Two-helix binder against a DUF1801 domain protein: a record of side-chain changes

The site poses a mixed chemical problem. Tyrosines, phenylalanines, methionines and isoleucines offer greasy and aromatic surface, but lysines and an arginine stand around them, and exposed backbone and small polar groups need hydrogen-bonding partners. A binder has to cover the first kind of surface without leaving the second unanswered. The target is a DUF1801 domain-containing protein from bacteria, and the binder is a 63-residue minibinder.

Target sequence: MSEYIAIFPAPVRAKLKKIRAIVRKNAPGALEKMSYGMPAYSLNGVLVYFNAFEKHIGIYIMPSAITHFQKEIAGYSTSKGTIRLPLEGRLPEGLIARIVRFRVKENAAKKNQSAASYHRAKKKARKSKV

Starting binder sequence: MSRDEFEVIMEYLIDQLLDVLYYADRNPSGESASTIEALDRRIEFFGRLLREVREEYRREFLQ

This is the structural model for those sequences.
Amino acid sequence: MSEYIAIFPAPVRAKLKKIRAIVRKNAPGALEKMSYGMPAYSLNGVLVYFNAFEKHIGIYIMPSAITHFQKEIAGYSTSKGTIRLPLEGRLPEGLIARIVRFRVKENAAKKNQSAASYHRAKKKARKSKV
Amino acid sequence: MSRDEFEVIMEYLIDQLLDVLYYADRNPSGESASTIEALDRRIEFFGRLLREVREEYRREFLQ
Repeated sequence: MSEYIAIFPAPVRAKLKKIRAIVRKNAPGALEKMSYGMPAYSLNGVLVYFNAFEKHIGIYIMPSAITHFQKEIAGYSTSKGTIRLPLEGRLPEGLIARIVRFRVKENAAKKNQSAASYHRAKKKARKSKV
Repeated sequence: MSRDEFEVIMEYLIDQLLDVLYYADRNPSGESASTIEALDRRIEFFGRLLREVREEYRREFLQ
């Protein structure tokens, strides 16, 4: 995590640290790790991922959150499961916090079915990491 | 490649990878062993490509 953040310019590092802090505050007990070179969070399954680009930070919040927050995120560039936050200007900290809490509640409503079946695939992916 | 072109490729690969992970997270208990292995191969393929593109991007624009 800290090595990932360190590769970016100082203004980008500050925003990455802010997003990290928001996720940790709003998903207490979530496992934080690096997956595929990206910050990743899990609690009762996958929560969110994020990655910095030149002019935006992409946060993968899953398609269910894109649908749920559709009106609040209408002003942002999005894909099926990703919202793109411009680096210029202020981060929408309140919105990020609400999205994280929604994902925590959504995952808690599901049992641990996905984690058990997927462990085998994750184990193989870990072996192929360099 | 330009920085924009790297980022388009990276976003595409991230979207592909996370879409497969999201599918796996939602439908694990009903899947056969062969289906799980096929998903794993897709994850490994997109994950490897993303790592390679990210490393080149880092060398070109972030050091």

Structures and outcomes here are computed, not measured: a structure prediction model proposes each complex, and its scoring of the interface decides whether a change is called helpful. Whether any of these designs binds in reality is unknown.

In the starting model, binder helix 1 supplies most of the contacts. Its Leu17 and Leu18 meet target tyrosines, while Glu11, Asp19 and Asp25 form salt bridges with the target's Arg84, Lys80 and Lys110. Helix 2 adds Arg54 and Arg58, and Leu62 follows in the tail. Each candidate below is compared with the incumbent, meaning the best design so far.

The first candidate carries Glu11→Asn + Leu18→Lys + Leu62→Tyr. In the incumbent, Glu11 pairs with target Arg84 and hydrogen-bonds to His56, Leu18 lies against Tyr49 and Tyr60, and Leu62 covers Ile7 and Phe8. The binder bearing these changes is predicted to underperform the incumbent, which stays. The modelled pose is different: Asn11 now hydrogen-bonds to the backbone of target Lys80, while Lys18 and Tyr62 have no lasting partner. A likely contributor is the charged lysine, a poor substitute for leucine beside tyrosine rings.

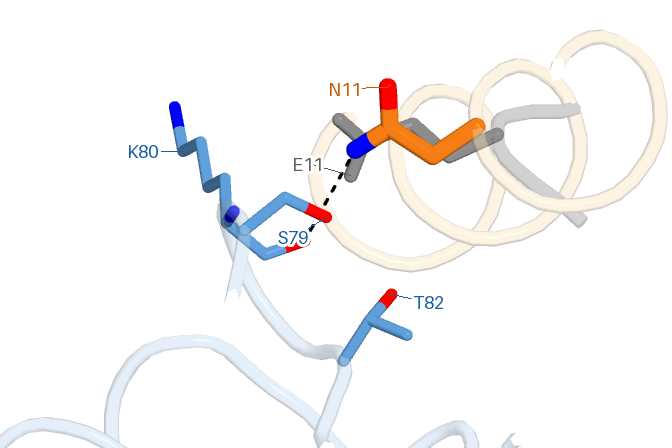
Close-up of Glu11→Asn with the old binder laid onto the new pose, old side chain gray, new one orange, and target residues Ser79, Lys80 and Thr82 blue. The close-ups each come from a single predicted structure, whose polar contacts are dashed; some don't hold up in repeat predictions, and the text doesn't count them.

Here Glu7→Asn + Leu18→Ile + Ala24→Gly is examined, all on helix 1. Glu7 hydrogen-bonds to the backbone of target Glu54 despite the like charges, Leu18 lies against Tyr49 and Tyr60, and Ala24 touches Tyr118. Binding to the target is predicted to be greatly diminished, and the incumbent stays. Asn7 keeps only Phe53, whereas Ile18 holds both tyrosines and adds Met62. Gly24 loses Tyr118, probably because it has no side chain to offer. Ile43 and Leu62 also lose target contacts, and the three changes cannot be separated.

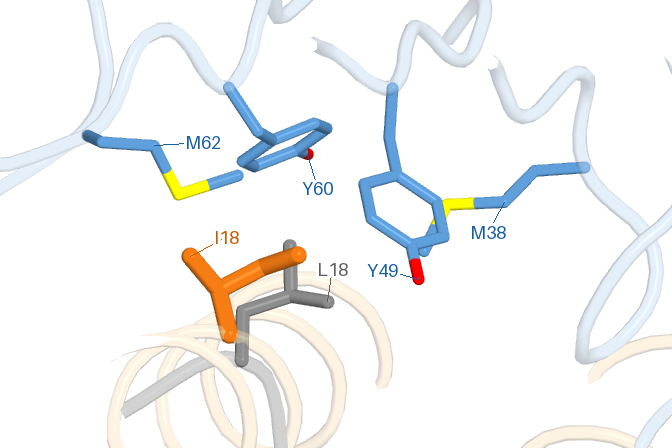
Close-up of Leu18→Ile with target residues Met38, Tyr49, Tyr60 and Met62.

Leu17→Met + Ile36→Val + Leu62→Ile exchanges one greasy side chain for another at three places. Leu17 sits against target Tyr36, Ile36 on helix 2 only grazes Ser117, and Leu62 covers Ile7 and Phe8. This variant has been scored against the incumbent, and its predicted binding is judged worse, so nothing is carried forward. Met17 and Ile62 keep their partners, and Val36 gains Tyr118, Ala121 and Lys122, although binder Ile43 lets go of Tyr118. These contacts do not clearly explain the result.

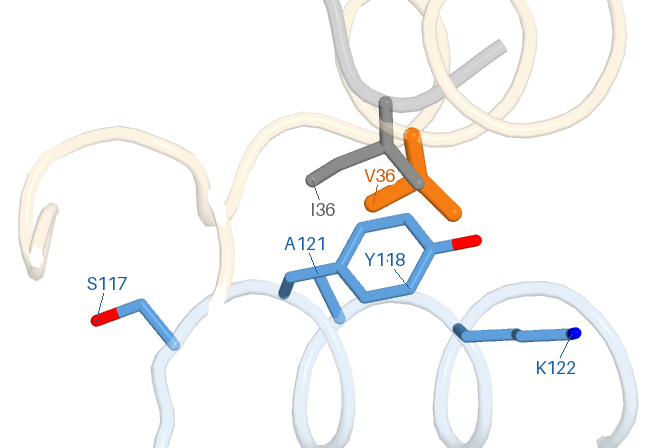
Close-up of Ile36→Val with target residues Ser117, Tyr118, Ala121 and Lys122.

The next candidate is Tyr22→Gln + Asp25→Ala + Pro28→Arg, around the end of helix 1 and the loop after it. Tyr22 covers target Met62 and Pro63, Asp25 forms a salt bridge with Lys110, and Pro28 rests on Ser117. In the prediction, this binder engages the target less tightly than the incumbent does, and the incumbent stays. The pose is different, and none of the three new residues keeps a firm contact. Removing the acid that answers Lys110 may contribute, but the bundle does not isolate it.

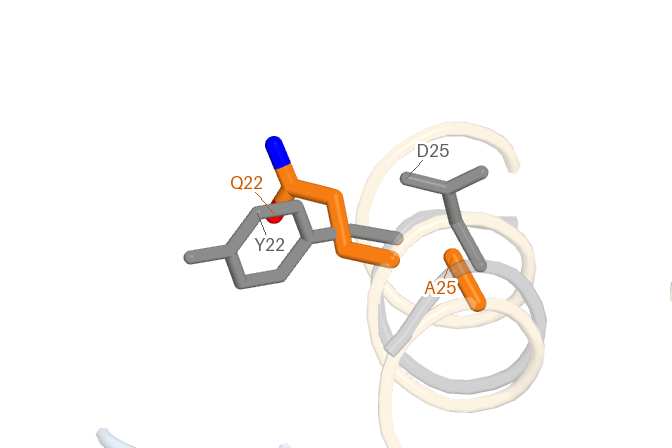
Close-up of Tyr22→Gln and Asp25→Ala with the old binder laid onto the new pose, where no target residue is close enough to be drawn.

Met10→Phe + Tyr22→Gln follows, again on helix 1. Met10 touches target Phe53, and Tyr22 covers Met62 and Pro63. Judged against the incumbent, the variant's predicted hold on the target is firmer, and it becomes the new incumbent. Phe10 reaches Met38 and Tyr60 as well as Phe53, perhaps because a larger aromatic side chain suits this greasy patch. Gln22 touches Pro63 and hydrogen-bonds to both the side chain and the backbone of Ser64. The pose shifts, and the two changes share the credit.

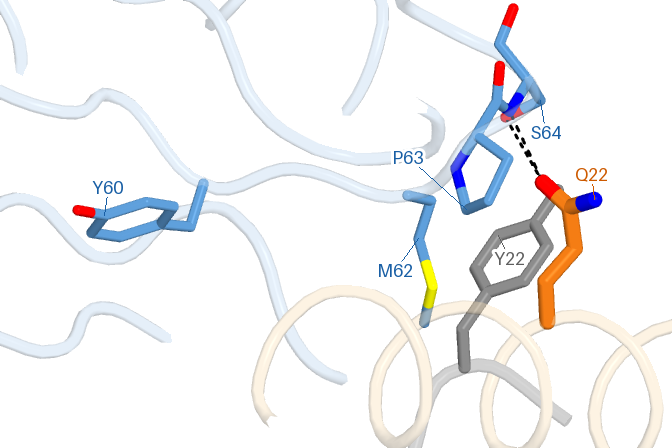
Close-up of Tyr22→Gln with target residues Tyr60, Met62, Pro63 and Ser64.

Pro28→Arg + Asp40→Glu + Arg54→Gln is built on that incumbent. Pro28 has slight contact with target Ala116 and Ser117, Asp40 on helix 2 pairs with Lys122, and Arg54 meets Tyr36 and Gly37 and hydrogen-bonds to Asn51. Carrying these changes, the binder is predicted to attach to the target far less firmly, so they are dropped. Arg28 and Glu40 find no firm partner, and Gln54 keeps Gly37 but loses Asn51 and Tyr36. Glu40 retains the negative charge, so charge alone evidently does not secure the Lys122 contact. Which change costs most is unresolved.

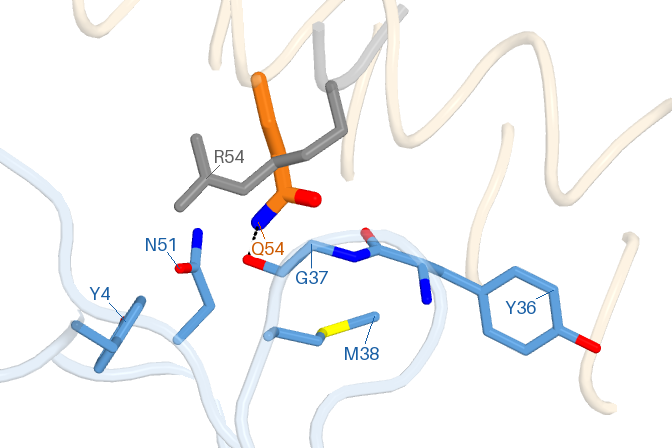
Close-up of Arg54→Gln with target residues Tyr4, Tyr36, Gly37, Met38 and Asn51.

Asp19→Glu + Pro28→Ala + Gly47→Ala comes next. Asp19 on helix 1 forms a salt bridge with target Lys80, while Pro28 and Gly47 make only marginal contacts, the latter with Tyr36. The binder bearing these changes is predicted to underperform the incumbent, which stays. In a different pose, Glu19 sits by Phe53 and Glu54, hydrogen-bonding to the backbone of Glu54, and the other two touch nothing firmly. Trading a lysine partner for a nearby like charge is probably unfavourable, though the changed pose clouds the comparison.

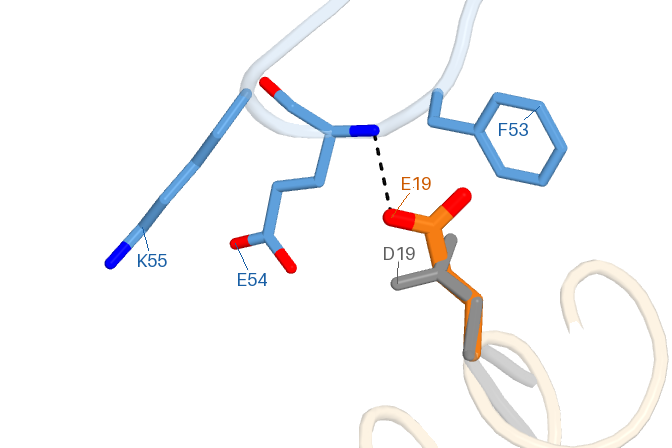
Close-up of Asp19→Glu with the old binder laid onto the new pose and target residues Phe53, Glu54 and Lys55.

Here Arg3→Gln + Leu17→Trp + Leu21→Ile is examined, all on helix 1. Arg3 forms a salt bridge with target Glu54, Leu17 lies on Tyr36, and Leu21 touches Met62. Binding to the target is predicted to be diminished, and the incumbent stays. Gln3 still touches Glu54 but without the salt bridge, Trp17 adds Tyr49, and Ile21 adds Val46. Ile14 and Leu18 meanwhile lose Tyr49. With gains and losses mixed, the contacts give no clear reason.

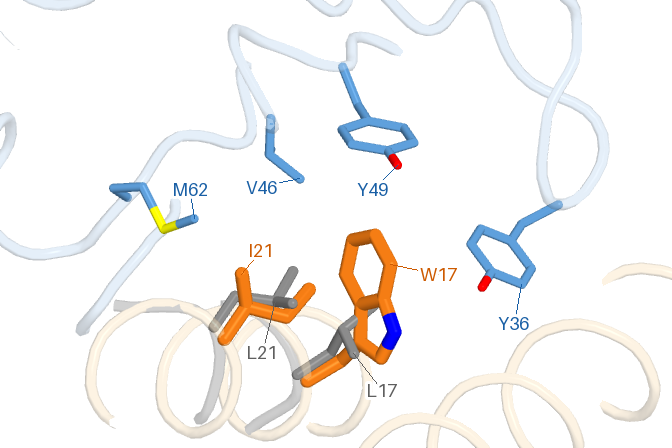
Close-up of Leu17→Trp and Leu21→Ile with target residues Tyr36, Val46, Tyr49 and Met62.

Glu11→Asp + Arg26→Asp + Arg54→Asn touches both helices. Glu11 pairs with target Arg84 and hydrogen-bonds to His56 and Tyr60, Arg26 grazes Ser64 and Glu106, and Arg54 meets Tyr36, Gly37 and Asn51. The variant has been scored against the incumbent, and its predicted binding is judged better, making it the new incumbent. Asp11 keeps only the Arg84 salt bridge. Asp26 gains one with Lys110, where a negative charge plausibly suits better than arginine's positive one. Asn54 hydrogen-bonds to Asn51 and the backbone of Tyr36. No single change can claim the gain.

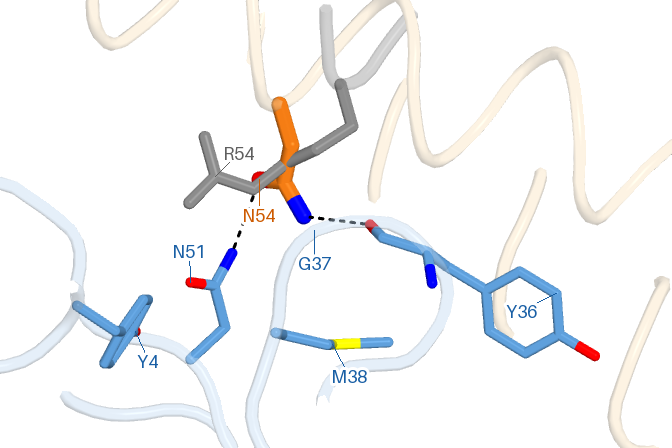
Close-up of Arg54→Asn with target residues Tyr4, Tyr36, Gly37, Met38 and Asn51.

Asp15→Tyr + Tyr57→Trp is tried on this new incumbent. Asp15 on helix 1 hydrogen-bonds to target Ser79, Thr82 and the backbone of Gly81, while Tyr57 on helix 2 touches Phe53 and hydrogen-bonds to the backbone of Glu54. In the prediction, this binder engages the target less tightly than the incumbent does, and the incumbent stays. Tyr15 merely covers Lys80, and Trp57 touches Phe53 and Glu54 without the hydrogen bond. Losing polar contacts at both positions is the likely reason.

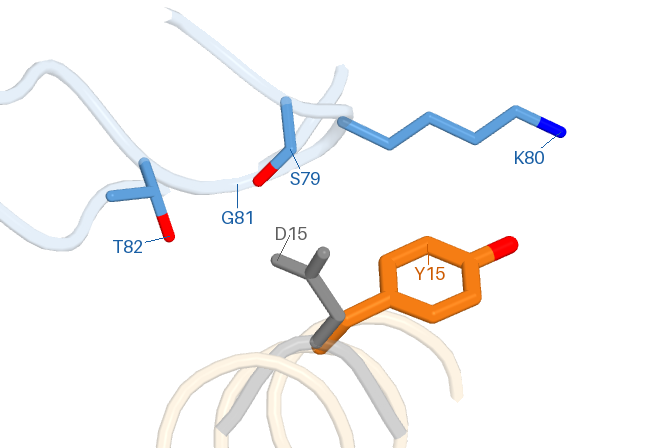
Close-up of Asp15→Tyr with target residues Ser79, Lys80, Gly81 and Thr82.

Leu18→Met + Glu44→Asp + Arg51→Phe combines one helix 1 change with two on helix 2. Leu18 touches target Tyr60, Ile61 and Gly81, Glu44 touches nothing, and Arg51 lies on Tyr36. Judged against the incumbent, the variant's predicted hold on the target is neither firmer nor looser, and the incumbent stays. Met18 adds Tyr49 and Pro63, Phe51 adds Gly37, and Asp44 remains idle. Similar greasy character at position 18 may be why the exchange is tolerated.

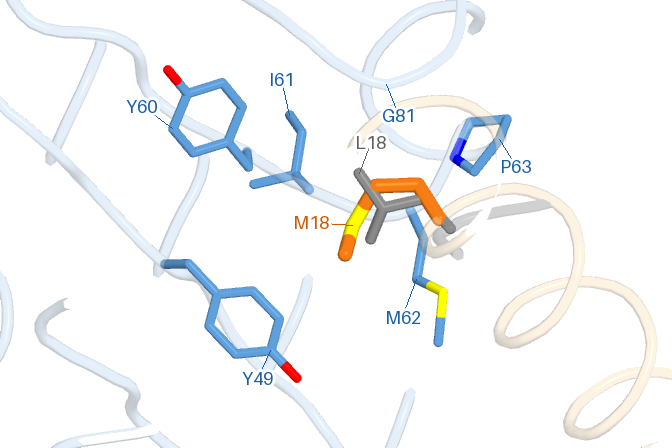
Close-up of Leu18→Met with target residues Tyr49, Tyr60, Ile61, Met62, Pro63 and Gly81.

Ile14→Met + Leu17→Gln changes two helix 1 residues that face tyrosines: Ile14 touches target Tyr60, and Leu17 touches Tyr36. Carrying these changes, the binder is predicted to attach to the target with equal firmness, and the incumbent stays. Met14 spreads over Tyr36, Met38, Tyr49 and Tyr60, while Gln17 keeps Tyr36 and adds a hydrogen bond to it. Elsewhere, Phe10 leaves Asn51 and Arg58 loses its hydrogen bond there, so gains and losses may offset.

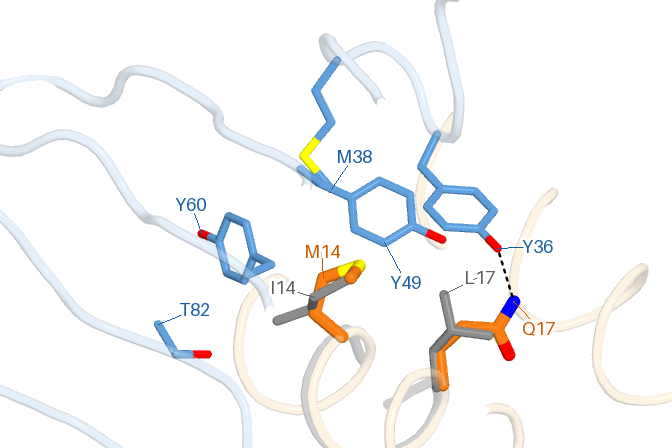
Close-up of Ile14→Met and Leu17→Gln with target residues Tyr36, Met38, Tyr49, Tyr60 and Thr82.

Ile14→Met + Asp19→Glu keeps the same methionine but pairs it with a longer acid. Ile14 touches target Tyr60, and Asp19 forms a salt bridge with Lys80. The binder bearing these changes is predicted to perform like the incumbent, which stays. Met14 adds Met38 and Tyr49, and Glu19 retains its salt bridge. The shared negative charge probably explains why Lys80 accepts either acid in this pose.

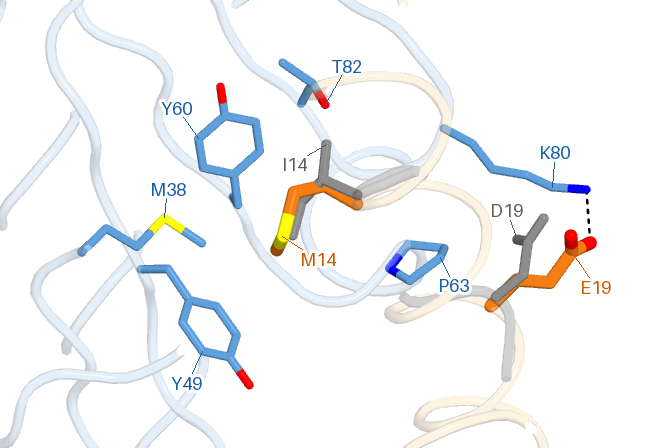
Close-up of Ile14→Met and Asp19→Glu with target residues Met38, Tyr49, Tyr60, Pro63, Lys80 and Thr82.

Here Pro28→Gln + Ile36→His is examined. Pro28 in the loop rests on target Ser114, and Ile36 on helix 2 touches Tyr118. Binding to the target is predicted to be unaffected, and the incumbent stays. Gln28 has only slight contact with Lys110 and Ser114, and His36 has none that lasts. These edge contacts seem to contribute little.

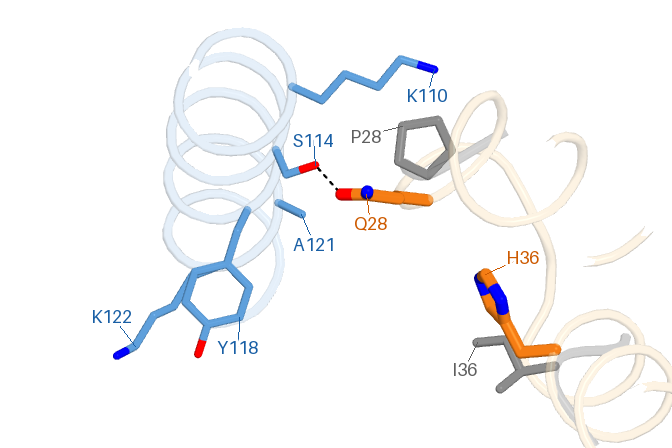
Close-up of Pro28→Gln and Ile36→His with target residues Lys110, Ser114, Tyr118, Ala121 and Lys122.

Asp15→Glu + Leu18→Gln + Arg58→Gly reaches three well-connected positions. Asp15 hydrogen-bonds to target Ser79, Thr82 and the backbone of Gly81, Leu18 touches Tyr60, Ile61 and Gly81, and Arg58 meets Tyr4, Ile7, Asn51 and the backbone of Gly37. The variant has been scored against the incumbent, and its predicted binding is judged far worse, so the incumbent stays. Glu15 only covers Lys80, and Gln18 bonds to the backbone of Gly81 but leaves Tyr60 and Ile61. Gly58 touches nothing, as expected without a side chain. The shares of the loss are unknown.

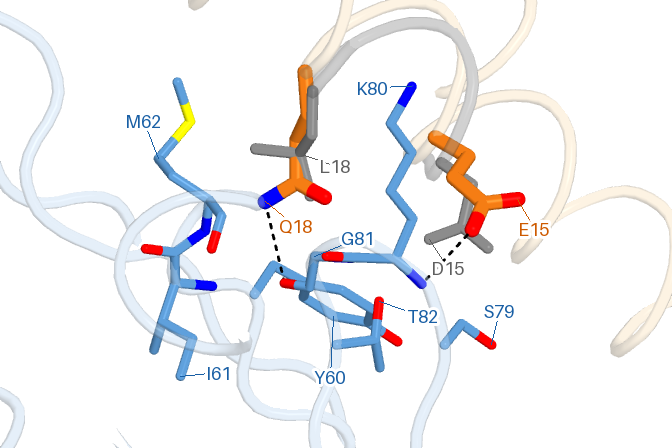
Close-up of Asp15→Glu and Leu18→Gln with target residues Tyr60, Ile61, Met62, Ser79, Lys80, Gly81 and Thr82.

Arg3→Ala + Arg51→Met removes two positive charges. Arg3 forms a salt bridge with target Glu54, and Arg51 lies on Tyr36. In the prediction, this binder engages the target as tightly as the incumbent does, and the incumbent stays. Ala3 still touches Glu54, and Met51 covers Tyr36 and Gly37. Neither positive charge appears essential here.

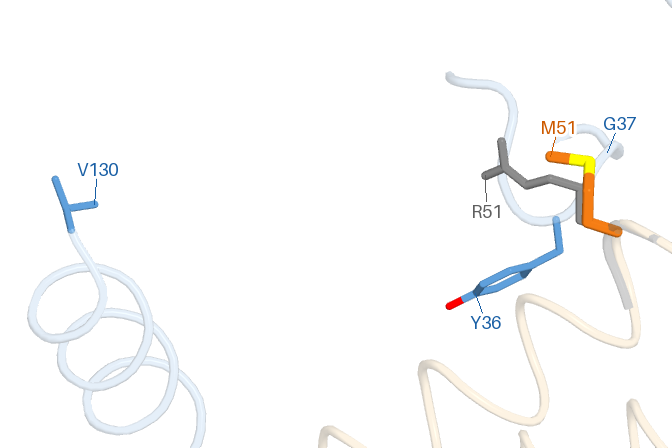
Close-up of Arg51→Met with target residues Tyr36, Gly37 and Val130.

The overall best is therefore the incumbent set by Glu11→Asp + Arg26→Asp + Arg54→Asn, on top of Met10→Phe + Tyr22→Gln. It is predicted to bind better than the starting design.

Final binder sequence: MSRDEFEVIFDYLIDQLLDVLQYADDNPSGESASTIEALDRRIEFFGRLLREVNEEYRREFLQ

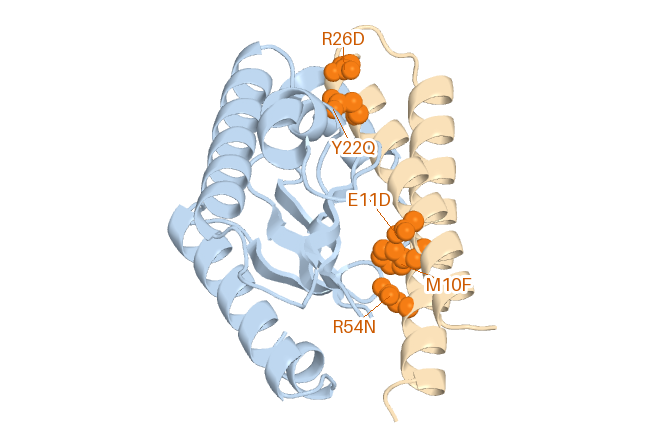
The whole final complex, target pale blue and binder pale orange, with the side chains that differ from the start as orange spheres.

Taken together, the predictions favor a binder whose helix 1 alternates greasy and acidic contacts. Position 10 favors phenylalanine against the target's Met38, Phe53 and Tyr60, and position 18 leucine or methionine; lysine or glutamine there appears only in weaker bundles. Position 14 accepts isoleucine or methionine, and position 17 leucine or glutamine. Acids suit positions 11, 19, 25 and 26, facing Arg84, Lys80 and Lys110. Position 15 favors aspartate specifically, since both tyrosine and glutamate lose its hydrogen bonds, though always alongside other changes. Glutamine at 22 helps only as part of a bundle and in a pose that reaches Ser64.

On helix 2, asparagine at 54, tyrosine at 57 and arginine at 58 supply polar contacts worth keeping, while positions 3, 28, 36 and 51 look more forgiving. The main things to avoid are stripping several polar anchors at once, putting a charge against the tyrosines, and assuming that more contacts mean a better predicted binder.